Engineer: A tryptophan sits on a strand of our target, the yeast Bud emergence protein 1, with acidic and aromatic residues nearby.

The target sequence is GPLGSLYAIVLYDFKAEKADELTTYVGENLFICAHHNCEWFIAKPIGRLGGPGLVPVGFVSIIDIATGYATGNDVIEDIKSVNLPTVQEWKSNIARYKASNISLGSVE

The starting minibinder is SKPFRELFKLLRNPKSFNKFQLRKMRRIVIRLYDEVKSSPDSSSELSQELLERLKKLIEVLKKMANGGATPEEIQEFKRLYYKITRIFLDQ

The two are predicted to dock like this:
Amino acid sequence: GPLGSLYAIVLYDFKAEKADELTTYVGENLFICAHHNCEWFIAKPIGRLGGPGLVPVGFVSIIDIATGYATGNDVIEDIKSVNLPTVQEWKSNIARYKASNISLGSVE
Amino acid sequence: SKPFRELFKLLRNPKSFNKFQLRKMRRIVIRLYDEVKSSPDSSSELSQELLERLKKLIEVLKKMANGGATPEEIQEFKRLYYKITRIFLDQ
Repeated sequence: GPLGSLYAIVLYDFKAEKADELTTYVGENLFICAHHNCEWFIAKPIGRLGGPGLVPVGFVSIIDIATGYATGNDVIEDIKSVNLPTVQEWKSNIARYKASNISLGSVE
Repeated sequence: SKPFRELFKLLRNPKSFNKFQLRKMRRIVIRLYDEVKSSPDSSSELSQELLERLKKLIEVLKKMANGGATPEEIQEFKRLYYKITRIFLDQ
């Protein structure tokens, strides 16, 4: 699609301390939508309700969907390889998409 | 600031947790603690949160350097690192 994304597995439990953070548990799968300074990801859990929310980059392992194994790359390489948007870019695309859909009157 | 960029570059993806690397990290964090504490806005809520996180990070790095980096200590180091980066996301 037009927005890059990544797939990840949680390596360590992360307890949210702020409203925009996502509590996650080791072994969970996450869909990664955006990054902030390559330090935090915006993520959604797969298989349960929750998110999107912030998760530390170093608490997850990026998964190569084709192989099912960790990419093994420096995270900056993975971010570049799929053109993962920054949080600002991601928010701007969401806002533009919603405005476009409203003016067109019915699409999801 | 430039010292925080240097810190984040060093701590984001450490190559190892040997004593030399841990002592290097700790020296940098101590310098940053002192800079924040001496700054004109050191009494602000954000500066006080940052000082608290840096102080705890200094203590964890000392424990890791002295006793070897246990998995639990590595997790606490990472938690503190990311809590510090979180402060700068709100800026």

Analyst: All structures and binding effects here are computed, so they may be mistaken. That tryptophan is the target's Trp40, and the binder faces it with its fourth helix. Each variant is compared with the template, the best design so far.

Engineer: Take histidine in place of Asn13, proline in place of Glu45, alanine in place of Thr85 and methionine in place of Leu89. Only the latter two positions hold the target: Thr85 at Glu39 and Trp40, Leu89 at His36, Trp40 and Leu54. Is binding lost?

Analyst: No, it's predicted to be preserved, and the template stays. Ala85 gives up a hydrogen bond to the target's Trp40, while Met89 lies against His36, Asn37 and Glu39. Gains and losses may cancel.

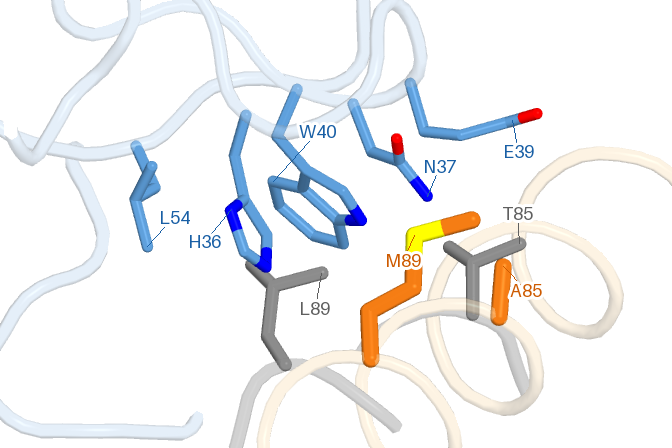
Binder Met89 and Ala85 near target His36, Glu39 and Trp40, with old side chains gray, new ones orange and the target blue. Here and below, any dashes link polar atoms that lie close in one sampled model; a bond that most other predictions lack is treated as absent in the text.

Engineer: Binder Arg12 forms a salt bridge with target Glu39, and Arg86 with Asp20 and Glu21. Do histidine in place of Arg12 and phenylalanine in place of Arg86 strengthen or weaken the complex?

Analyst: They weaken it greatly in the prediction, leaving no reliable pose. Removing positive charges from an acidic surface is the likely cost.

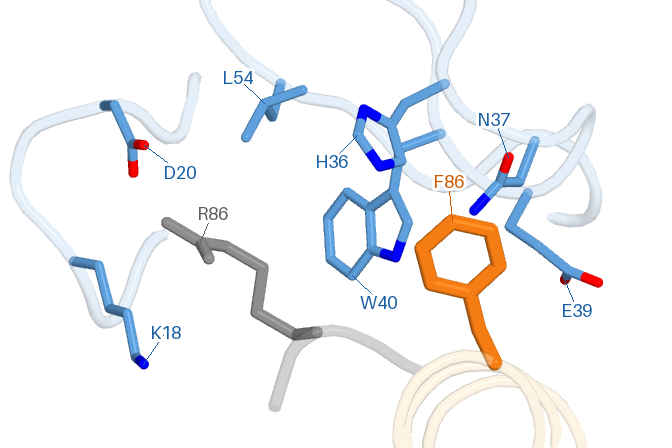
Binder Phe86, overlaid on the template's pose, near target Lys18, Asp20 and Trp40.

Engineer: Binder Lys78 touches target Tyr12 and Phe59, and Tyr82 covers Trp40, Pro56 and Phe59. Does binding improve with glutamate in place of Lys78 and aspartate in place of Tyr82?

Analyst: No, predicted binding declines sharply, with no convincing complex. Carboxylates probably suit neither those rings nor the surrounding acids.

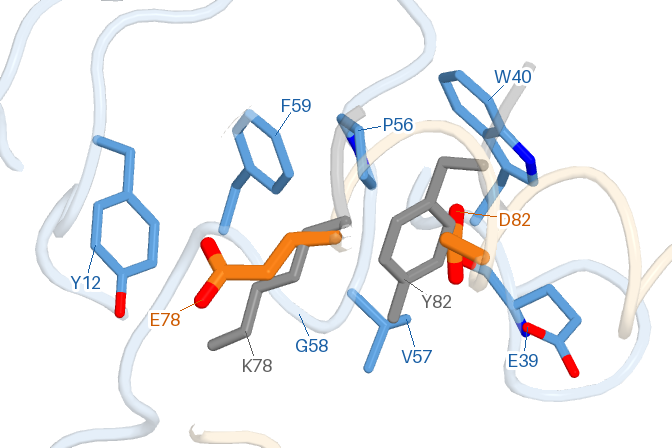
Binder Glu78 and Asp82, overlaid on the template's pose, near target Tyr12, Trp40 and Phe59.

Engineer: Say whether binding rises with serine in place of Lys78, leucine in place of Tyr82, glutamine in place of Arg86 and phenylalanine in place of Leu89. The originals span the target from Tyr12 to His36.

Analyst: It doesn't; it's expected to fall steeply, and the placement becomes uncertain. Losing Arg86's salt bridges may contribute, but no replacement is isolated.

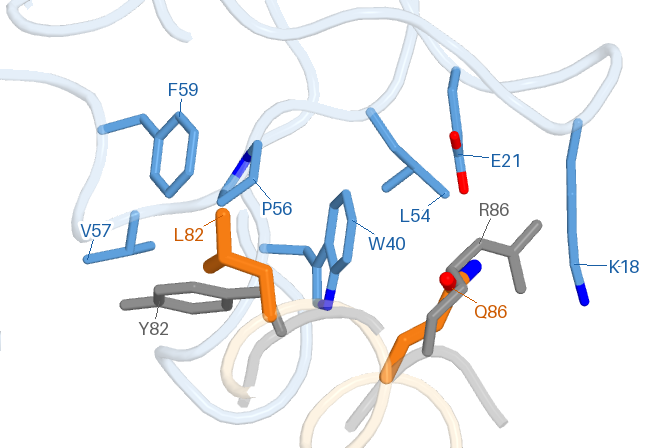
Binder Leu82 and Gln86, overlaid on the template's pose, near target Glu21, Trp40 and Pro56.

Engineer: Is binding lost with threonine in place of Asn13, which has no steady contact, and glycine in place of Leu89, which rests on target His36, Trp40 and Leu54?

Analyst: Yes, predicted binding drops heavily, without a dependable pose. Glycine offers no side chain for packing and may loosen the helix.

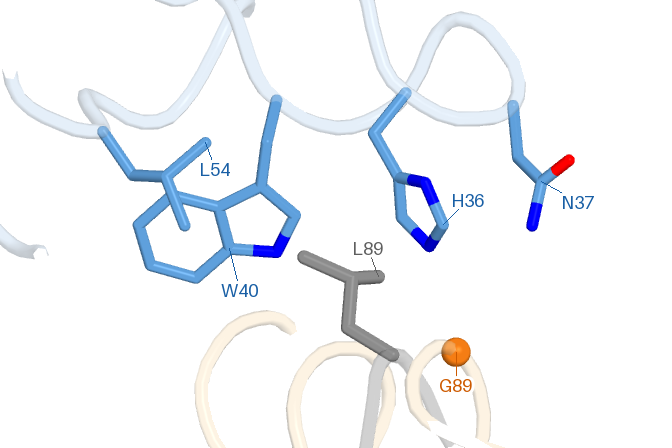
Binder Gly89 near target His36, Trp40 and Leu54.

Engineer: Consider arginine in place of both Tyr82 and Lys83, lysine in place of Arg86 and phenylalanine in place of Leu89. Lys83 pairs with target Glu17 and Glu21, and the others surround Trp40. Stronger or weaker?

Analyst: Much weaker, as modelled, with no settled arrangement. Keeping positive charge seems insufficient, perhaps because shape matters around the target's Trp40.

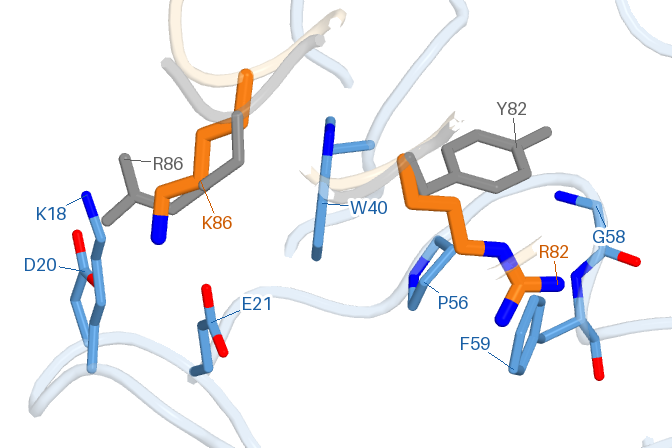
Binder Arg82 and Lys86, overlaid on the template's pose, near target Asp20, Glu21 and Trp40.

Engineer: Take serine in place of both Phe8 and Tyr82, proline in place of Glu45 and alanine in place of Thr85. Phe8 grazes target Glu39, Glu45 makes no steady contact, and Tyr82 and Thr85 touch Glu39 and Trp40. Does binding improve?

Analyst: Yes, predicted binding improves, and this becomes the template. Ser8 hydrogen-bonds to the target's Glu39. Ser82 lies against Trp40 and Pro56, its backbone hydrogen-bonding to Trp40, and Ala85 sits against Glu39. Smaller side chains may let the helix settle closer, though the credit belongs to the set.

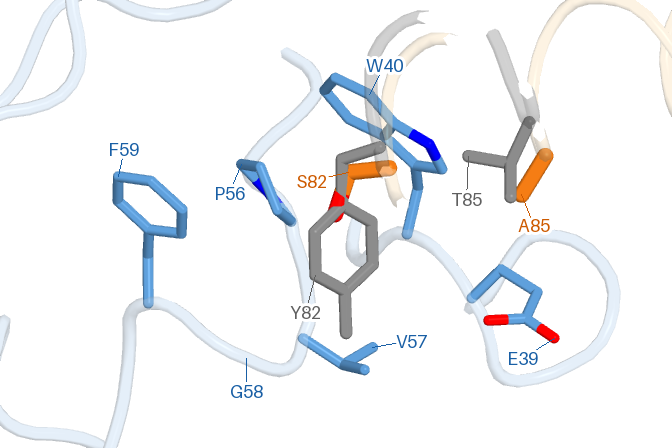
Binder Ser82 and Ala85 near target Glu39, Trp40 and Pro56.

Engineer: Binder Gln75 leans on target Tyr12, and Tyr81 hydrogen-bonds to Glu39. Say whether arginine in place of Gln75 and histidine in place of Tyr81 raise binding.

Analyst: They don't; they lower it in the prediction. Arg75 reaches the target's Tyr12 and Phe59, but His81 only brushes Glu39. The lost hydrogen bond may outweigh the added packing.

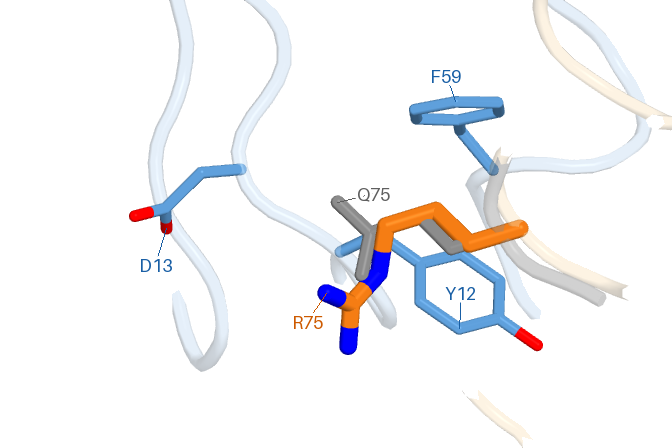
Binder Arg75 near target Tyr12, Asp13 and Phe59.

Engineer: Is binding lost with leucine in place of both Lys78 and Lys83, tyrosine in place of Arg79 and phenylalanine in place of Ala85? Lys78 hydrogen-bonds to target Gly58's backbone, Arg79 and Lys83 pair with Glu17, and Ala85 touches Glu39.

Analyst: Yes, the predicted loss is large, and no pose is trustworthy. Three positive charges disappear, and phenylalanine may crowd a tight spot.

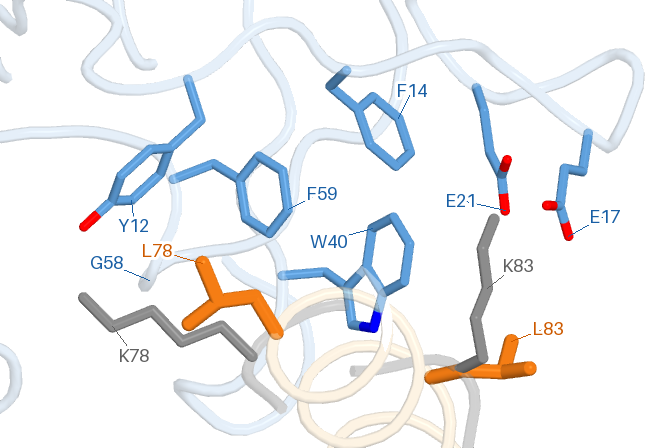
Binder Leu78 and Leu83, overlaid on the template's pose, near target Glu17, Glu21 and Phe59.

Engineer: Binder Arg12 now touches target Ile76, and Leu89 touches His36, Asn37 and Glu39. Do asparagine in place of Arg12 and glutamine in place of Leu89 strengthen or weaken the complex?

Analyst: They're predicted to weaken it considerably. Both keep the same neighbours, so the contacts don't explain it. Lost charge or hydrophobicity might.

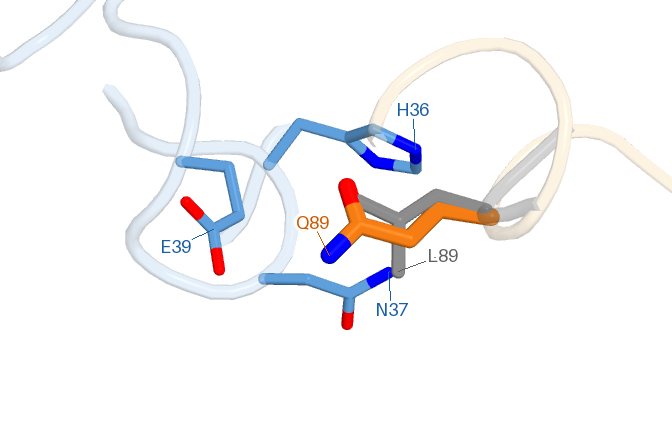
Binder Gln89 near target His36, Asn37 and Glu39.

Engineer: Does binding improve with isoleucine in place of Ser82, which lies on target Trp40 and Pro56, and asparagine in place of Ala85, beside Glu39?

Analyst: No, computed binding declines steeply. Ile82 adds contact with the target's Phe59, and Asn85 hydrogen-bonds to Glu39 and Trp40. However, backbone-involving hydrogen bonds from binder positions 82 and 78 disappear, suggesting the added bulk displaces the helix.

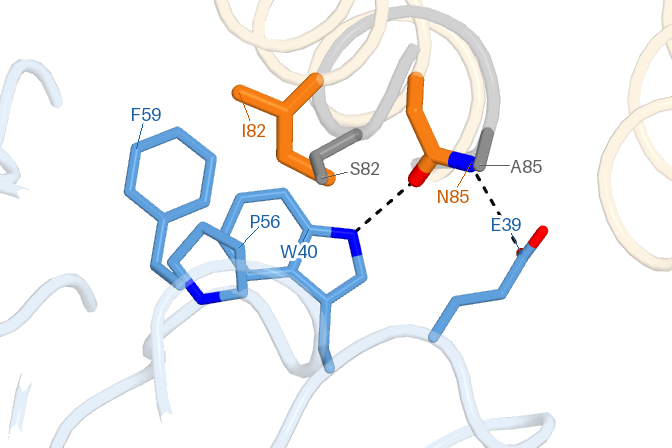
Binder Ile82 and Asn85 near target Glu39, Trp40 and Phe59.

Engineer: Say whether binding rises with glutamine in place of Lys78, isoleucine in place of Tyr81, threonine in place of Leu89 and histidine in place of Asp90. The originals touch target Gly58, Glu39, Asn37 and His36, respectively.

Analyst: It doesn't; the prediction is far poorer, with no clear docking. Several hydrogen-bonding groups change together, so the cause is unresolved.

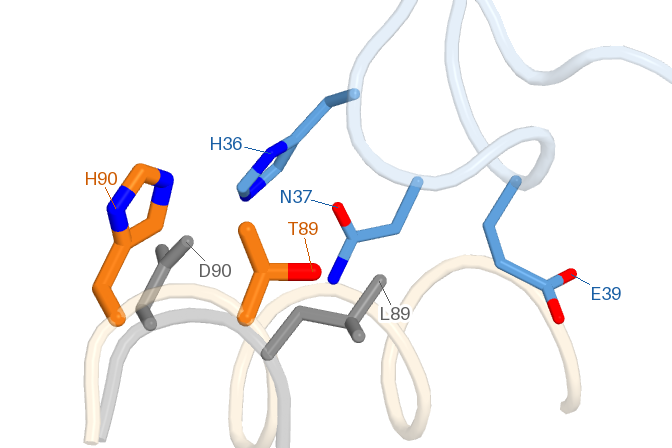
Binder Thr89 and His90, overlaid on the template's pose, near target His36, Asn37 and Glu39.

Engineer: Is binding lost with only glutamine in place of Tyr81, which both packs against and hydrogen-bonds to target Glu39?

Analyst: Yes, predicted binding falls drastically, and the pose becomes unreliable. Glutamine can hydrogen-bond too, so tyrosine's ring and reach probably matter.

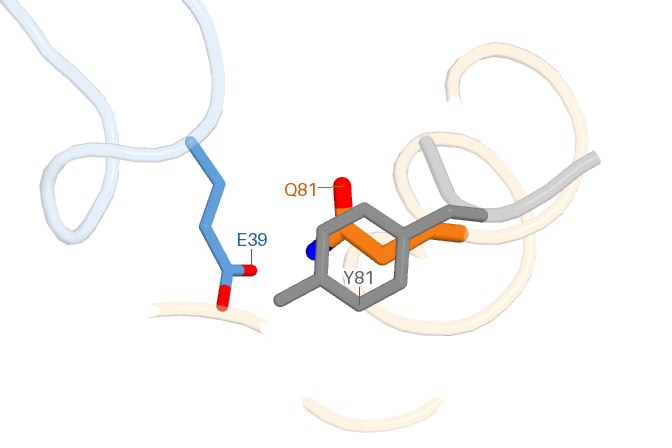
Binder Gln81 near target Glu39.

Engineer: Binder Arg79 pairs with target Glu17 and touches Phe59. Does tryptophan in place of Arg79 strengthen or weaken the complex?

Analyst: It strengthens it greatly in the prediction, giving a new template. Trp79 lies against the target's Phe14, Glu17 and Phe59. Covering that aromatic patch seems worth more than the salt bridge, especially as binder Arg53 and Lys83 still pair with Glu17.

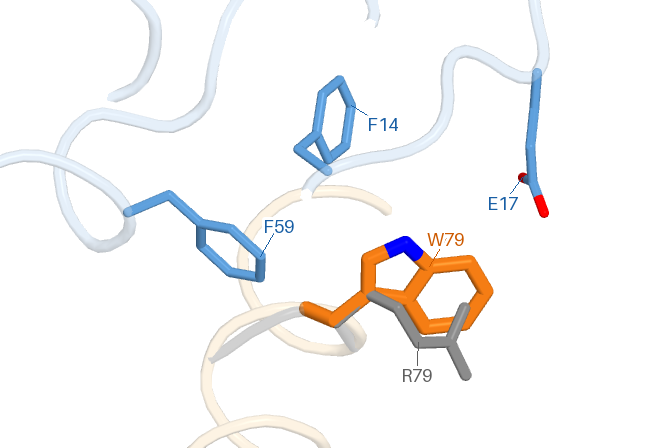
Binder Trp79 near target Phe14, Glu17 and Phe59.

Engineer: Does binding improve with histidine in place of Ser8, which hydrogen-bonds to target Glu39?

Analyst: No, predicted binding declines. His8 keeps that bond and adds packing, so the contacts leave the decline unexplained.

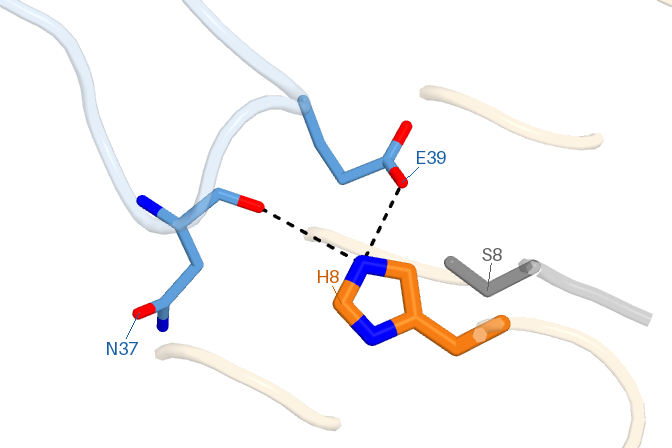
Binder His8 near target Asn37 and Glu39.

Engineer: Say whether binding rises with asparagine in place of Ser8, leucine in place of Tyr81, aspartate in place of Arg86 and lysine in place of Leu89. Arg86 pairs with target Asp20 and Glu21, and the others touch Glu39.

Analyst: It doesn't; it's expected to drop severely, with no credible pose. Asp86 would face like charges, and Tyr81's ring is gone; either could contribute.

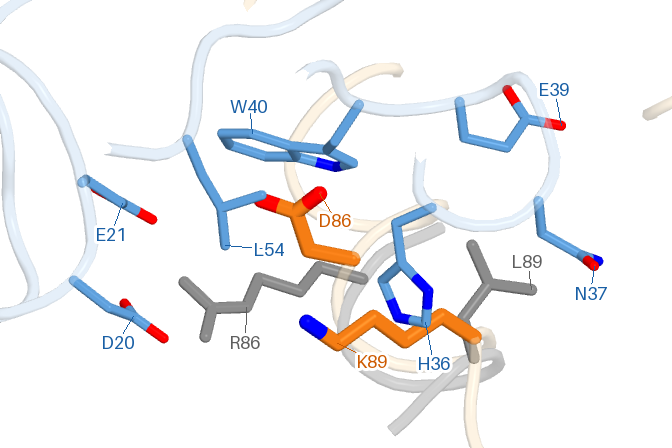
Binder Asp86 and Lys89, overlaid on the template's pose, near target Asp20, Glu21 and His36.

Engineer: Is binding lost with valine in place of Gln75, on target Tyr12, and methionine in place of Leu89, on His36, Asn37 and Glu39?

Analyst: No, it's predicted to be gained, and this becomes the template. Both keep their neighbours, while binder Val75 adds the target's Phe59 and Met89 adds Trp40. Broader nonpolar packing may outweigh the hydrogen bonds lost by binder Lys78 and Asp90.

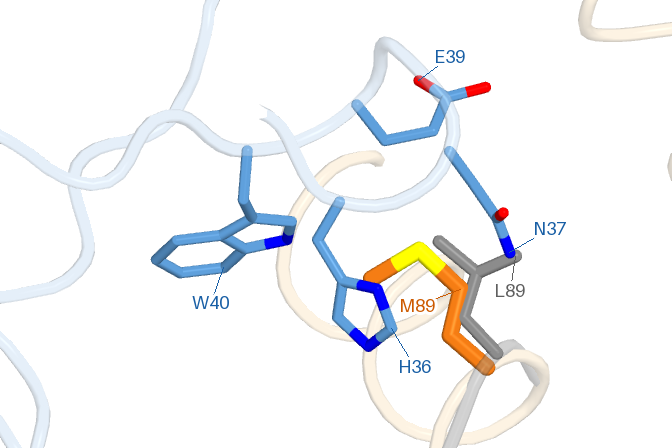
Binder Met89 near target His36, Asn37, Glu39 and Trp40.

Engineer: Do isoleucine in place of Ala65, which has no steady contact, and lysine in place of Tyr81, on target Glu39, strengthen or weaken the complex?

Analyst: They weaken it, as modelled. Lys81 forms a salt bridge with the target's Glu39, but binder Arg12 loses one with Asp74, and Met89 leaves Asn37 and Glu39. Charge apparently can't substitute for the ring, though Ile65 could contribute.

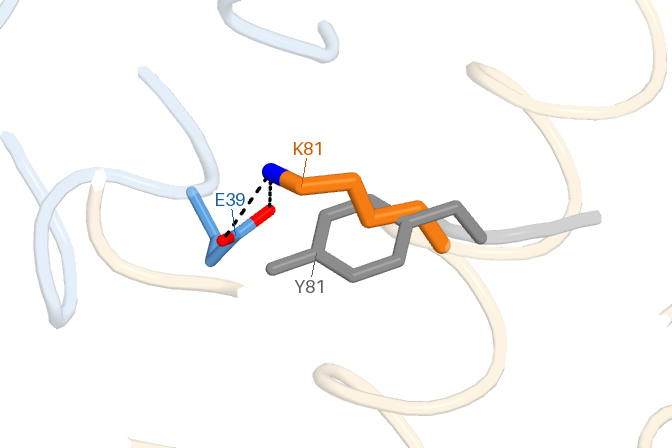
Binder Lys81 near target Glu39.

Engineer: Does binding improve with arginine in place of Trp79, which covers target Phe14, Glu17 and Phe59?

Analyst: No, predicted binding declines. Arg79 retains only the target's Phe59, supporting the value of a broad ring here.

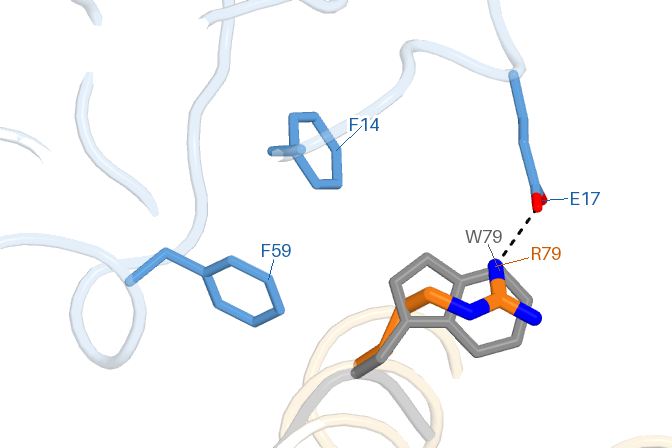
Binder Arg79 near target Phe14, Glu17 and Phe59.

Engineer: Which design is best overall?

Analyst: The template carrying Ser8, Pro45, Val75, Trp79, Ser82, Ala85 and Met89. It's predicted to bind far better than the start, with a confidently modelled interface.

Its sequence is SKPFRELSKLLRNPKSFNKFQLRKMRRIVIRLYDEVKSSPDSSSPLSQELLERLKKLIEVLKKMANGGATPEEIVEFKWLYSKIARIFMDQ

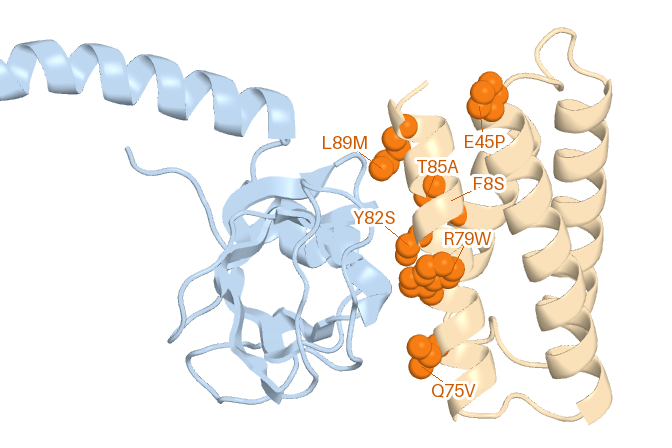
The final complex, target pale blue and binder pale orange, with side chains that differ from the start as orange spheres.

Engineer: What does this target want from a binder?

Analyst: The predictions favor a helix with tryptophan at 79 over the target's Phe14 and Phe59, tyrosine at 81 against Glu39, and serine at 8 bonding to that same acid. Less certainly, because they changed in groups, they favor small residues at 82 and 85, valine at 75 near the target's Tyr12, and methionine at 89 beside His36 and Trp40.

They also favor keeping binder Lys78 against the target's Tyr12 and Phe59, and Arg12, Arg53, Lys83 and Arg86 facing the target's acids. They argue against acidic replacements at 78, 82 or 86, added bulk at 82 and 85, glycine or polar residues at 89, and giving up Tyr81's ring.